# Nanobody mutants against a winged helix-turn-helix regulator

The target was a winged helix-turn-helix transcriptional regulator from Micrococcaceae.

Target sequence: MITVSEKTGPEQAVDGGGSVLVAGPLTVDLERYEARLDGEEILFSQKELLLLAFLMQKGGRVASSEEISAALWGHPTTTNTVQVHIKRIRKKLGDESPMGLIRTVRGAGYRLSPTLCP

Starting nanobody sequence: EVQLVESGGGVVQPGGSLRLSCAASGFTFGEYLFYWYRQAAGIERELIASISVFGDTKYVKSVKGRFTISRDNSENTMYLQMNSLRAEDTGLYYCATIHVLAGATGIPSHWGQGTLVTVSS

Structure prediction before any mutation:
């Protein structure tokens, strides 16, 4: 079993070597700053790409707004700030539903859909 | 590999100013959060300032309003502008960093060697 940088066992969603994150048809290459869904490139802003990559690294586990804020902003932000970026990502993925590819877990945060992270 | 090199430390009188630099190499600078820590003799290293991947800053109370952290992604360099320096600001100053994907921990994974700041009359 190939592990990435974390010691959480075999539940890691990251596959392959280096900087490429994979969740089903979704890939993010942090060296090239490139995202693809079903092989088709999606153009994200830096904030959007890094937020998406953060959710992919969680491997389908819930990331609270607090965790997202600490990782990306380095401090607590308003929940609206995270919500705005999630909404933008959803629109670019073509699935704006809170129960779609990026799921809202009410009272807890956000996670990737089980269809991306079985 | 992330490598961090601090510079700009020195001896300065109270009320003076210094600008510290932290040059980073070997990676995509914009994916990292950066921190300044300081360590006075006999005291544990303390976080004094942070800057996010998006440029948002945070300071501890003792330096807020006197110190400014900044980053220049085009030069792969982080800075700490220190104004109105006091004797209690004397210490080793370290830059530190963590990749955004591990950033929720708040625990830096890479550290510089430190640069000495001495504030004395």
């Amino acid at each position: 079993m190939i592990t990435v940088s974390e010691k959480t066992g075999p539940e890691q969603a990251v596959d392959g070597g280096g900087s490429v994150l994979v969740a089903g048809p979704l890939t993010v290459d942090l060296e090239r700053y490139e995202a693809r869904l079903d092989g088709e490139e999606i153009l994200f802003s830096q904030k959007e790409l890094l937020l998406l990559a953060f959710l992919m690294q969680k491997g389908g586990r819930v990331a609270s707004s607090e965790e997202i804020s600490a990782a990306l902003w380095g401090h607590p932000t308003t929940t609206n700030t995270v919500q705005v970026h999630i909404k933008r990502i959803r629109k670019k993925l073509g699935d704006e539903s809170p129960m779609g590819l990026i799921r809202t877990v009410r009272g807890a945060g956000y996670r990737l859909s089980p269809t991306l992270c079985p | 590999e992330v490598q961090l090199v601090e510079s700009g430390g020195g001896v300065v009188q109270p009320g003076g100013s210094l600008r510290l630099s932290c040059a980073a190499s070997g990676f995509t600078f914009g994916e990292y959060l950066f921190y300044w820590y300081r360590q006075a003799a006999g005291i544990e290293r303390e976080l004094i300032a942070s800057i996010s991947v998006f440029g948002d800053t945070k300071y501890v109370k003792s330096v807020k309003g006197r110190f400014t952290i900044s980053r220049d992604n085009s030069e792969n360099t982080m800075y700490l502008q220190m104004n109105s320096l006091r004797a209690e600001d004397t210490g080793l100053y370290y830059c530190a960093t963590i990749h955004v994907l591990a950033g929720a921990t708040g625990i830096p994974s890479h550290w510089g060697q430190g640069t000495l700041v001495t504030v004395s009359s």

All structures and binding outcomes described here were computed, and none was measured.

## 1. F54S

F54S put a small polar residue in place of the binder's CDR2 Phe54, which lay against target Lys47, Leu72 and Trp73. The mutant was predicted to bind more loosely than the parent sequence, meaning the best design so far. It could not be placed reliably, so loss of the ring's nonpolar surface was only a plausible cause.

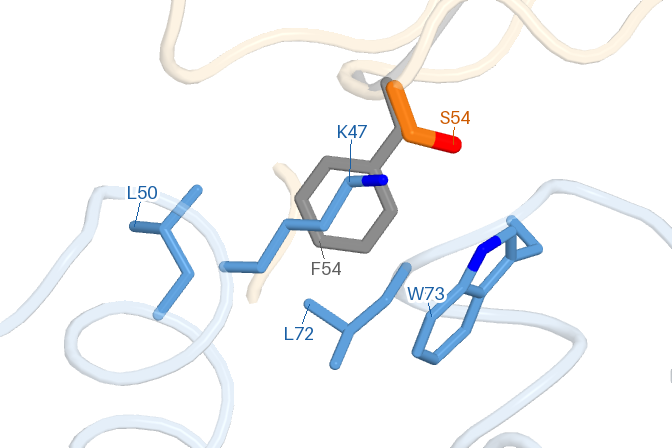
F54S laid onto the parent's pose, with the old side chain gray, the new one orange and target Lys47, Leu50, Leu72 and Trp73 blue. Here and below, any dashes link polar atoms that lie close in one sampled model; the discussion ignores those that don't recur across predictions.

## 2. F54V

F54V replaced the same ring with a small, branched hydrophobic residue. Taken on its own, it appeared to disfavor predicted binding. Again no dependable pose emerged, but the result suggested that hydrophobicity without the ring's size or shape was insufficient.

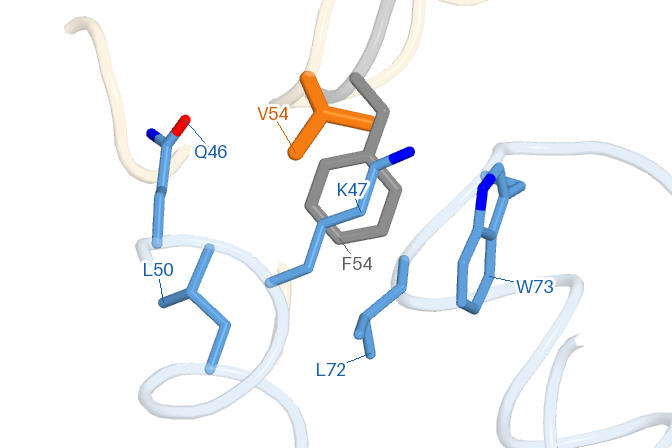
F54V beside target Gln46, Lys47, Leu50, Leu72 and Trp73.

## 3. S52A

S52A removed the hydroxyl from CDR2 Ser52, which rested on target Trp73. Afterward, the binder was predicted to hold on about as tightly as the parent sequence, which was retained. Ala52 still met Trp73. Binder Asp56 gained contact with that ring and a hydrogen bond to target His75, while binder Val53 lost target Leu72, changes that may have cancelled out.

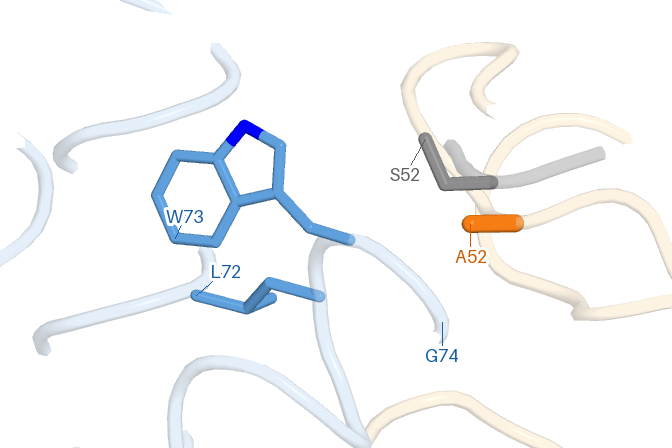
S52A beside target Leu72, Trp73 and Gly74.

## 4. D56K

D56K reversed the charge of CDR2 Asp56, which only grazed target Trp73 and His75. The resulting binder was modelled as looser than the parent sequence. Without a trustworthy pose, the contacts could not explain why.

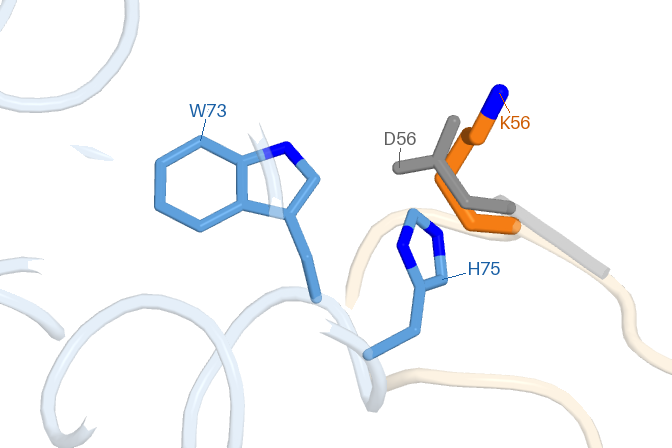
D56K near target Trp73 and His75.

## 5. L101I

L101I moved the side-chain branch of CDR3 Leu101, which sat against Ala53 and Phe54 in a target helix. By itself, this appeared to weaken computed binding. The mutant's placement was uncertain, though branching nearer the backbone may have fitted poorly.

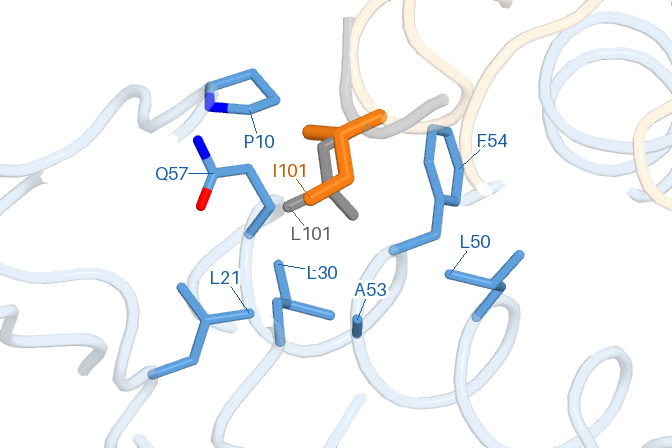
L101I with target residues including Ala53, Phe54 and Gln57.

## 6. V100F

V100F enlarged CDR3 Val100, which touched target Leu72. After this mutation, the binder was predicted to grip far more tightly than the parent sequence, and V100F was carried forward. Phe100 kept Leu72 and also reached target Leu30, Leu50 and Ala53, while binder Ser52 gained a hydrogen bond to the backbone of target Leu72. The ring probably filled a hydrophobic hollow that valine was too short to span.

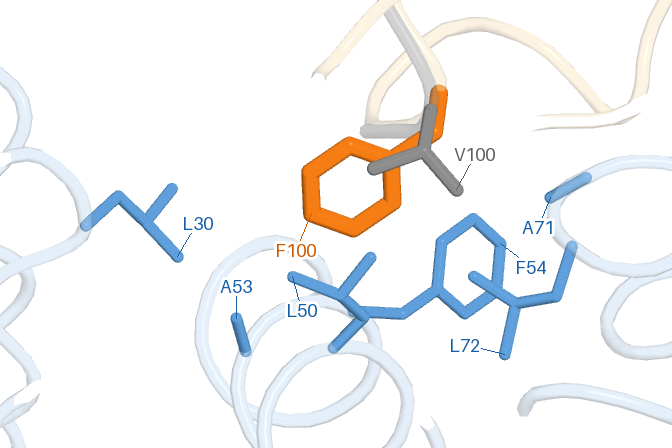
V100F among target Leu30, Leu50, Ala53, Phe54, Ala71 and Leu72.

## 7. S52R

S52R put a long cation in place of binder Ser52, which now bonded to the target's Leu72 backbone and touched Trp73. The result was a looser predicted binder than the parent sequence. In a shifted pose, Arg52 hydrogen-bonded to the backbones of target Ser69 and Ala70 and lay against Ala70, Trp73 and Gly74. Other hydrogen bonds formed too, but binder Val53 lost target Leu50 and binder Phe54 lost target Gln46. The added bonds apparently did not repay the disturbed packing.

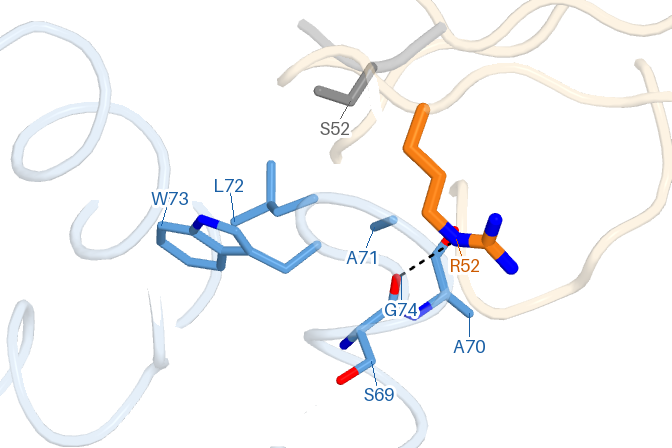
S52R along the target stretch from Ser69 to Gly74.

## 8. E31L

E31L removed the charge of CDR1 Glu31, which leaned on Leu30 in a target loop. Taken alone, it appeared to favor predicted binding, and it joined V100F in the parent sequence. Leu31 touched the same partner, so the gain probably came from chemistry: leucine can cover a nonpolar side chain without the cost of stripping water from a carboxylate.

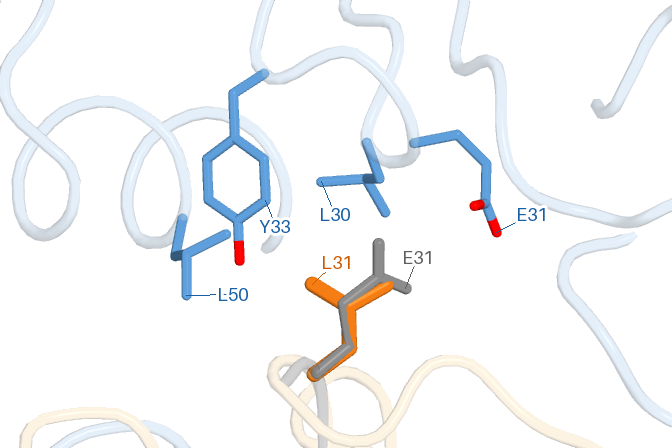
Binder E31L beside target Leu30, Glu31, Tyr33 and Leu50.

## 9. L101D

L101D placed an acid at binder Leu101, which by then contacted target Ala53, Phe54 and Gln57. Afterward, the modelled hold was far looser than that of the parent sequence. The binder moved, Asp101 formed a salt bridge with target Arg61, and binder Phe100 lost target Leu30. The ion pair seemed a poor substitute for hydrophobic packing.

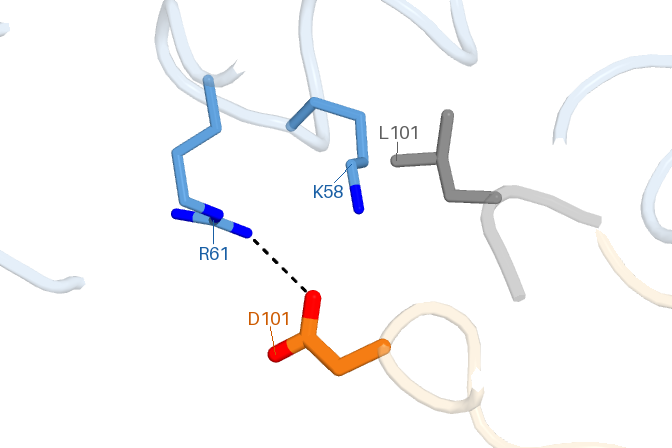
L101D near target Lys58 and Arg61, with the parent laid onto the new pose.

## 10. A104M

A104M lengthened CDR3 Ala104, which at this stage touched target Glu67. This produced a binder expected to be looser than the parent sequence. Met104 still met Glu67, so the contacts left the decline unexplained, although nonpolar bulk may have been unwelcome beside an acid.

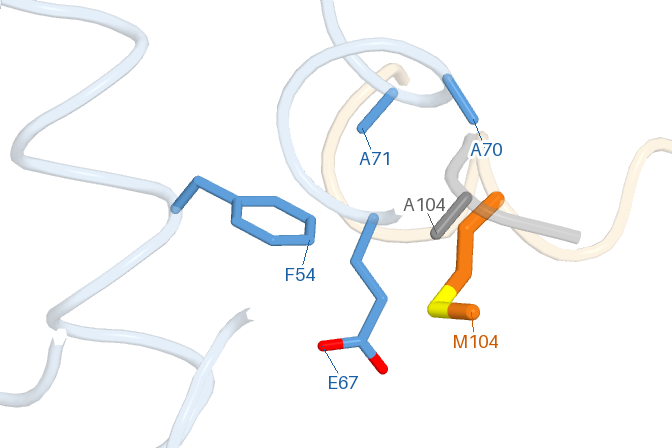
A104M beside target Phe54, Glu67, Ala70 and Ala71.

## 11. L101V

L101V shortened binder Leu101 where it met target Ala53, Phe54 and Gln57. On its own, it appeared to disfavor predicted binding strongly. In an altered pose, Val101 exchanged target Ala53 for Lys58. Binder Phe100 traded target Leu30 for target Phe54, and CDR2 lost its packing against target Gln46 while gaining hydrogen bonds to the target backbone. Together with L101I, this suggested that both leucine's reach and its shape mattered.

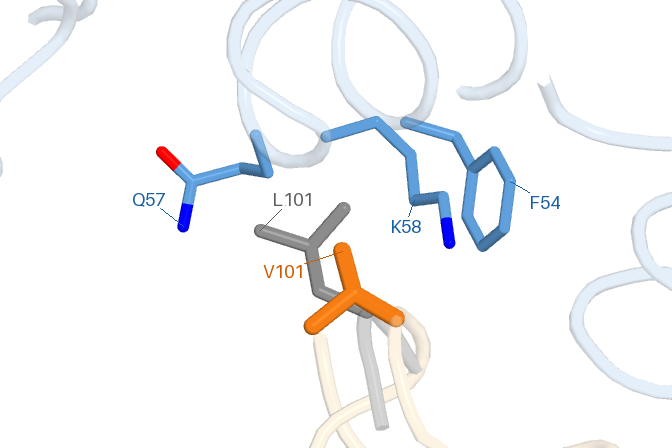
L101V near target Phe54, Gln57 and Lys58, with the parent laid onto the new pose.

## 12. D56M

D56M made binder Asp56 nonpolar where it skimmed target Trp73 and His75. After the change, the binder was computed to hold more loosely than the parent sequence. Met56 did settle against Trp73, so the contacts did not account for the loss. Since lysine also fared worse, aspartate may have contributed through its charge or the loop's shape.

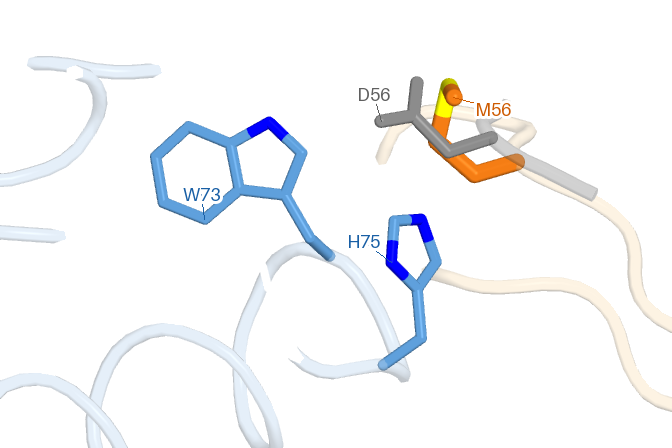
D56M near target Trp73 and His75.

## 13. K58Q

K58Q neutralized CDR2 Lys58, which made only glancing contact with target His75. The mutant was a tighter predicted binder than the parent sequence, and K58Q was kept. The pose adjusted, and Gln58 rested against His75. A shorter, neutral amide may have approached this loop histidine more easily than a charged amine.

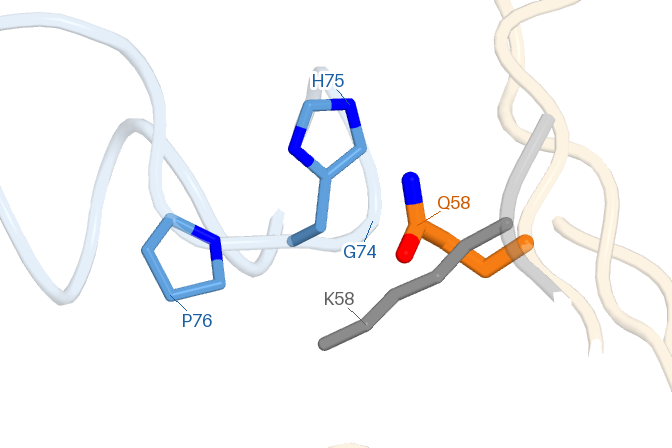
K58Q beside target Gly74, His75 and Pro76.

## 14. F100I

F100I removed the ring of binder Phe100, which spanned target Leu30, Leu50, Ala53 and Leu72. In isolation, it appeared to weaken modelled binding greatly. The binder repositioned, leaving Ile100 against only target Phe54 and Leu72, and binder Phe54 lost target Gln46. New contacts elsewhere, including binder Thr28 on target Leu30, apparently could not make up for the vacated hollow.

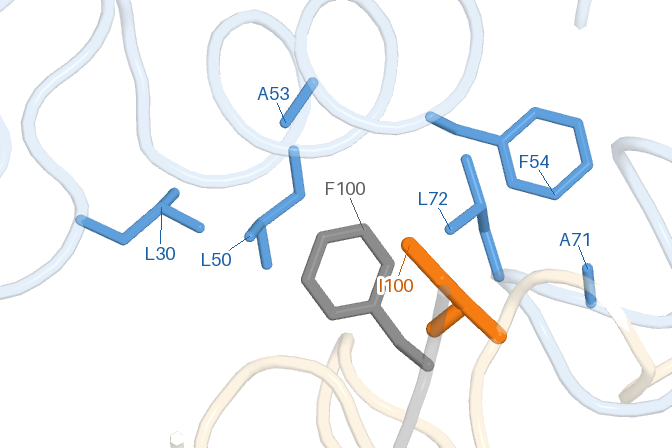
F100I among target Leu30, Leu50, Ala53, Phe54, Ala71 and Leu72.

## 15. F100L

F100L substituted leucine for the same ring in that hydrophobic cluster. With it, the binder was predicted to hold far more loosely than the parent sequence. The pose changed, and Leu100 reached only target Leu50. Valine, isoleucine and leucine had all fallen short, pointing to a need for phenylalanine's size and flat face.

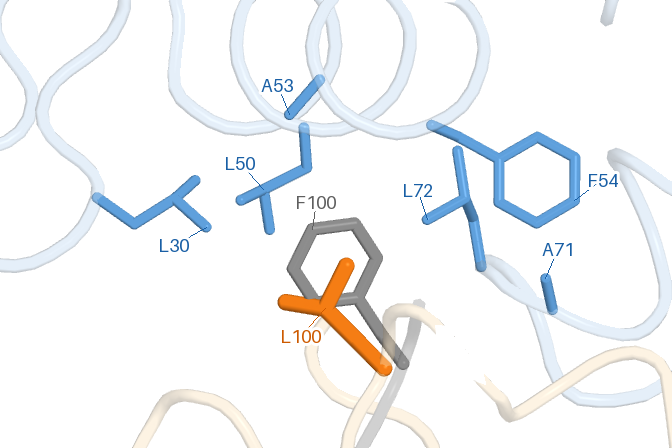
F100L among target Leu30, Leu50, Ala53, Phe54, Ala71 and Leu72.

## 16. S52G

S52G deleted the side chain of binder Ser52, a partner of target Trp73 and the Leu72 backbone. The resulting binder was looser than the parent sequence in the predictions. Gly52 merely brushed target Leu72, Trp73 and Gly74, although binder Asp56 gained contact with target His75. Because alanine had been tolerated in an earlier parent, lost packing or added flexibility may have mattered alongside the missing hydrogen bond.

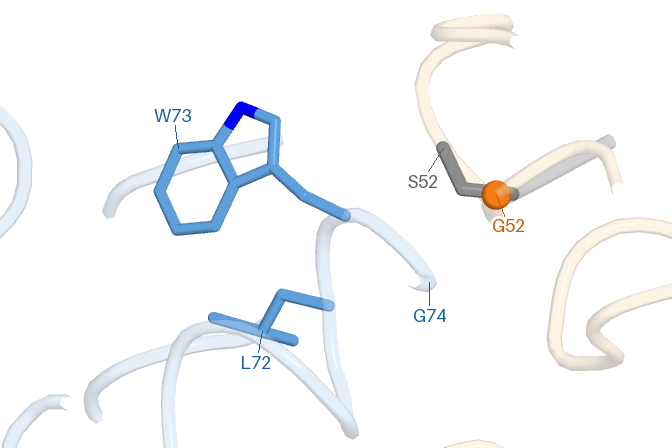
S52G beside target Leu72, Trp73 and Gly74.

## 17. S52I

S52I put a bulky hydrophobic residue in place of that serine, beside target Leu72 and Trp73. Taken by itself, it appeared to disfavor computed binding sharply. Ile52 touched target Trp73 and Gly74 without the hydrogen bond, the binder was displaced, and its Val53 lost target Leu72. As with arginine, the site seemed too cramped.

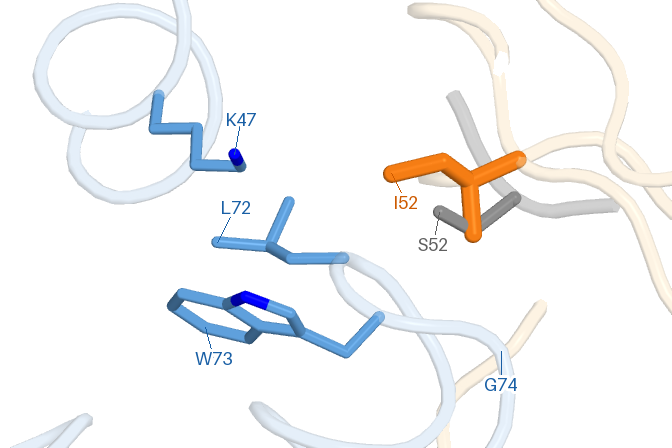
S52I beside target Lys47, Leu72, Trp73 and Gly74.

## 18. A102R

A102R added length and positive charge to CDR3 Ala102, which scarcely reached target Val14. Afterward, the binder was expected to hold more loosely than the parent sequence. Arg102 only skirted target Glu11 and formed no salt bridge. Such faint contacts offered no clear explanation.

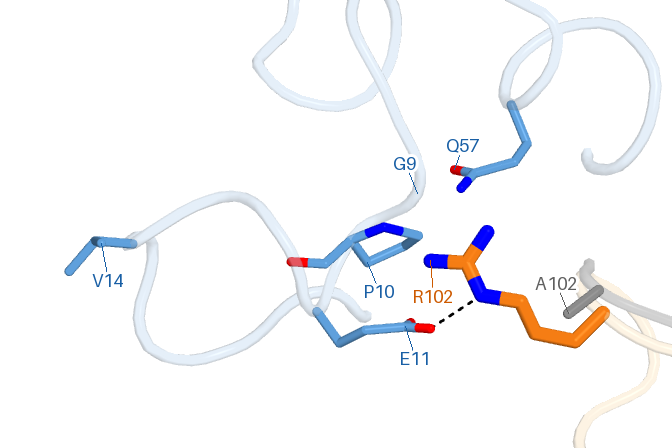
A102R near target Gly9, Pro10, Glu11, Val14 and Gln57.

## The final design and what the predictions favored

The best design carried E31L, K58Q and V100F. It was predicted to bind far better than the start, with a confidently modelled interface.

Final nanobody sequence: EVQLVESGGGVVQPGGSLRLSCAASGFTFGLYLFYWYRQAAGIERELIASISVFGDTQYVKSVKGRFTISRDNSENTMYLQMNSLRAEDTGLYYCATIHFLAGATGIPSHWGQGTLVTVSS

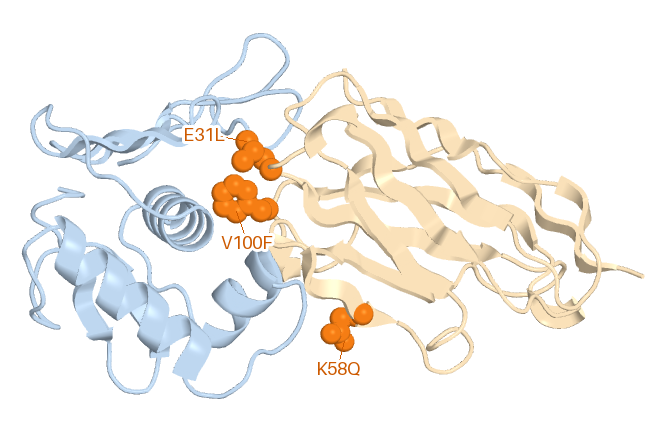
The final complex, with the target pale blue, the binder pale orange and side chains that differ from the start as orange spheres.

The predictions favored a hydrophobic core with specific shapes. The largest gain came from phenylalanine at binder position 100, bridging target Leu30, Leu50, Ala53 and Leu72. Beside it, position 101 did best with leucine, against target Phe54 and Gln57. In CDR2, position 54 favored phenylalanine, which finally covered target Gln46, Lys47, Leu50, Leu72 and Trp73. Binder Val53 also met target Leu50 and Leu72, and binder Thr28 hydrogen-bonded to target Glu31, but neither was varied.

Around that core, the models preferred leucine at binder position 31 against target Leu30, and neutral glutamine at 58 against target His75. Position 52 suited a small side chain such as serine, which could bond to the target's Leu72 backbone.

The predictions argued against smaller, nonaromatic residues at binder positions 54 and 100, an acid or branching near the backbone at 101, and either bulk or glycine at 52. The replacements tried for binder Asp56, Ala102 and Ala104 were also disfavored. New hydrogen bonds or a salt bridge did not rescue predicted binding in mutants that disturbed the core packing.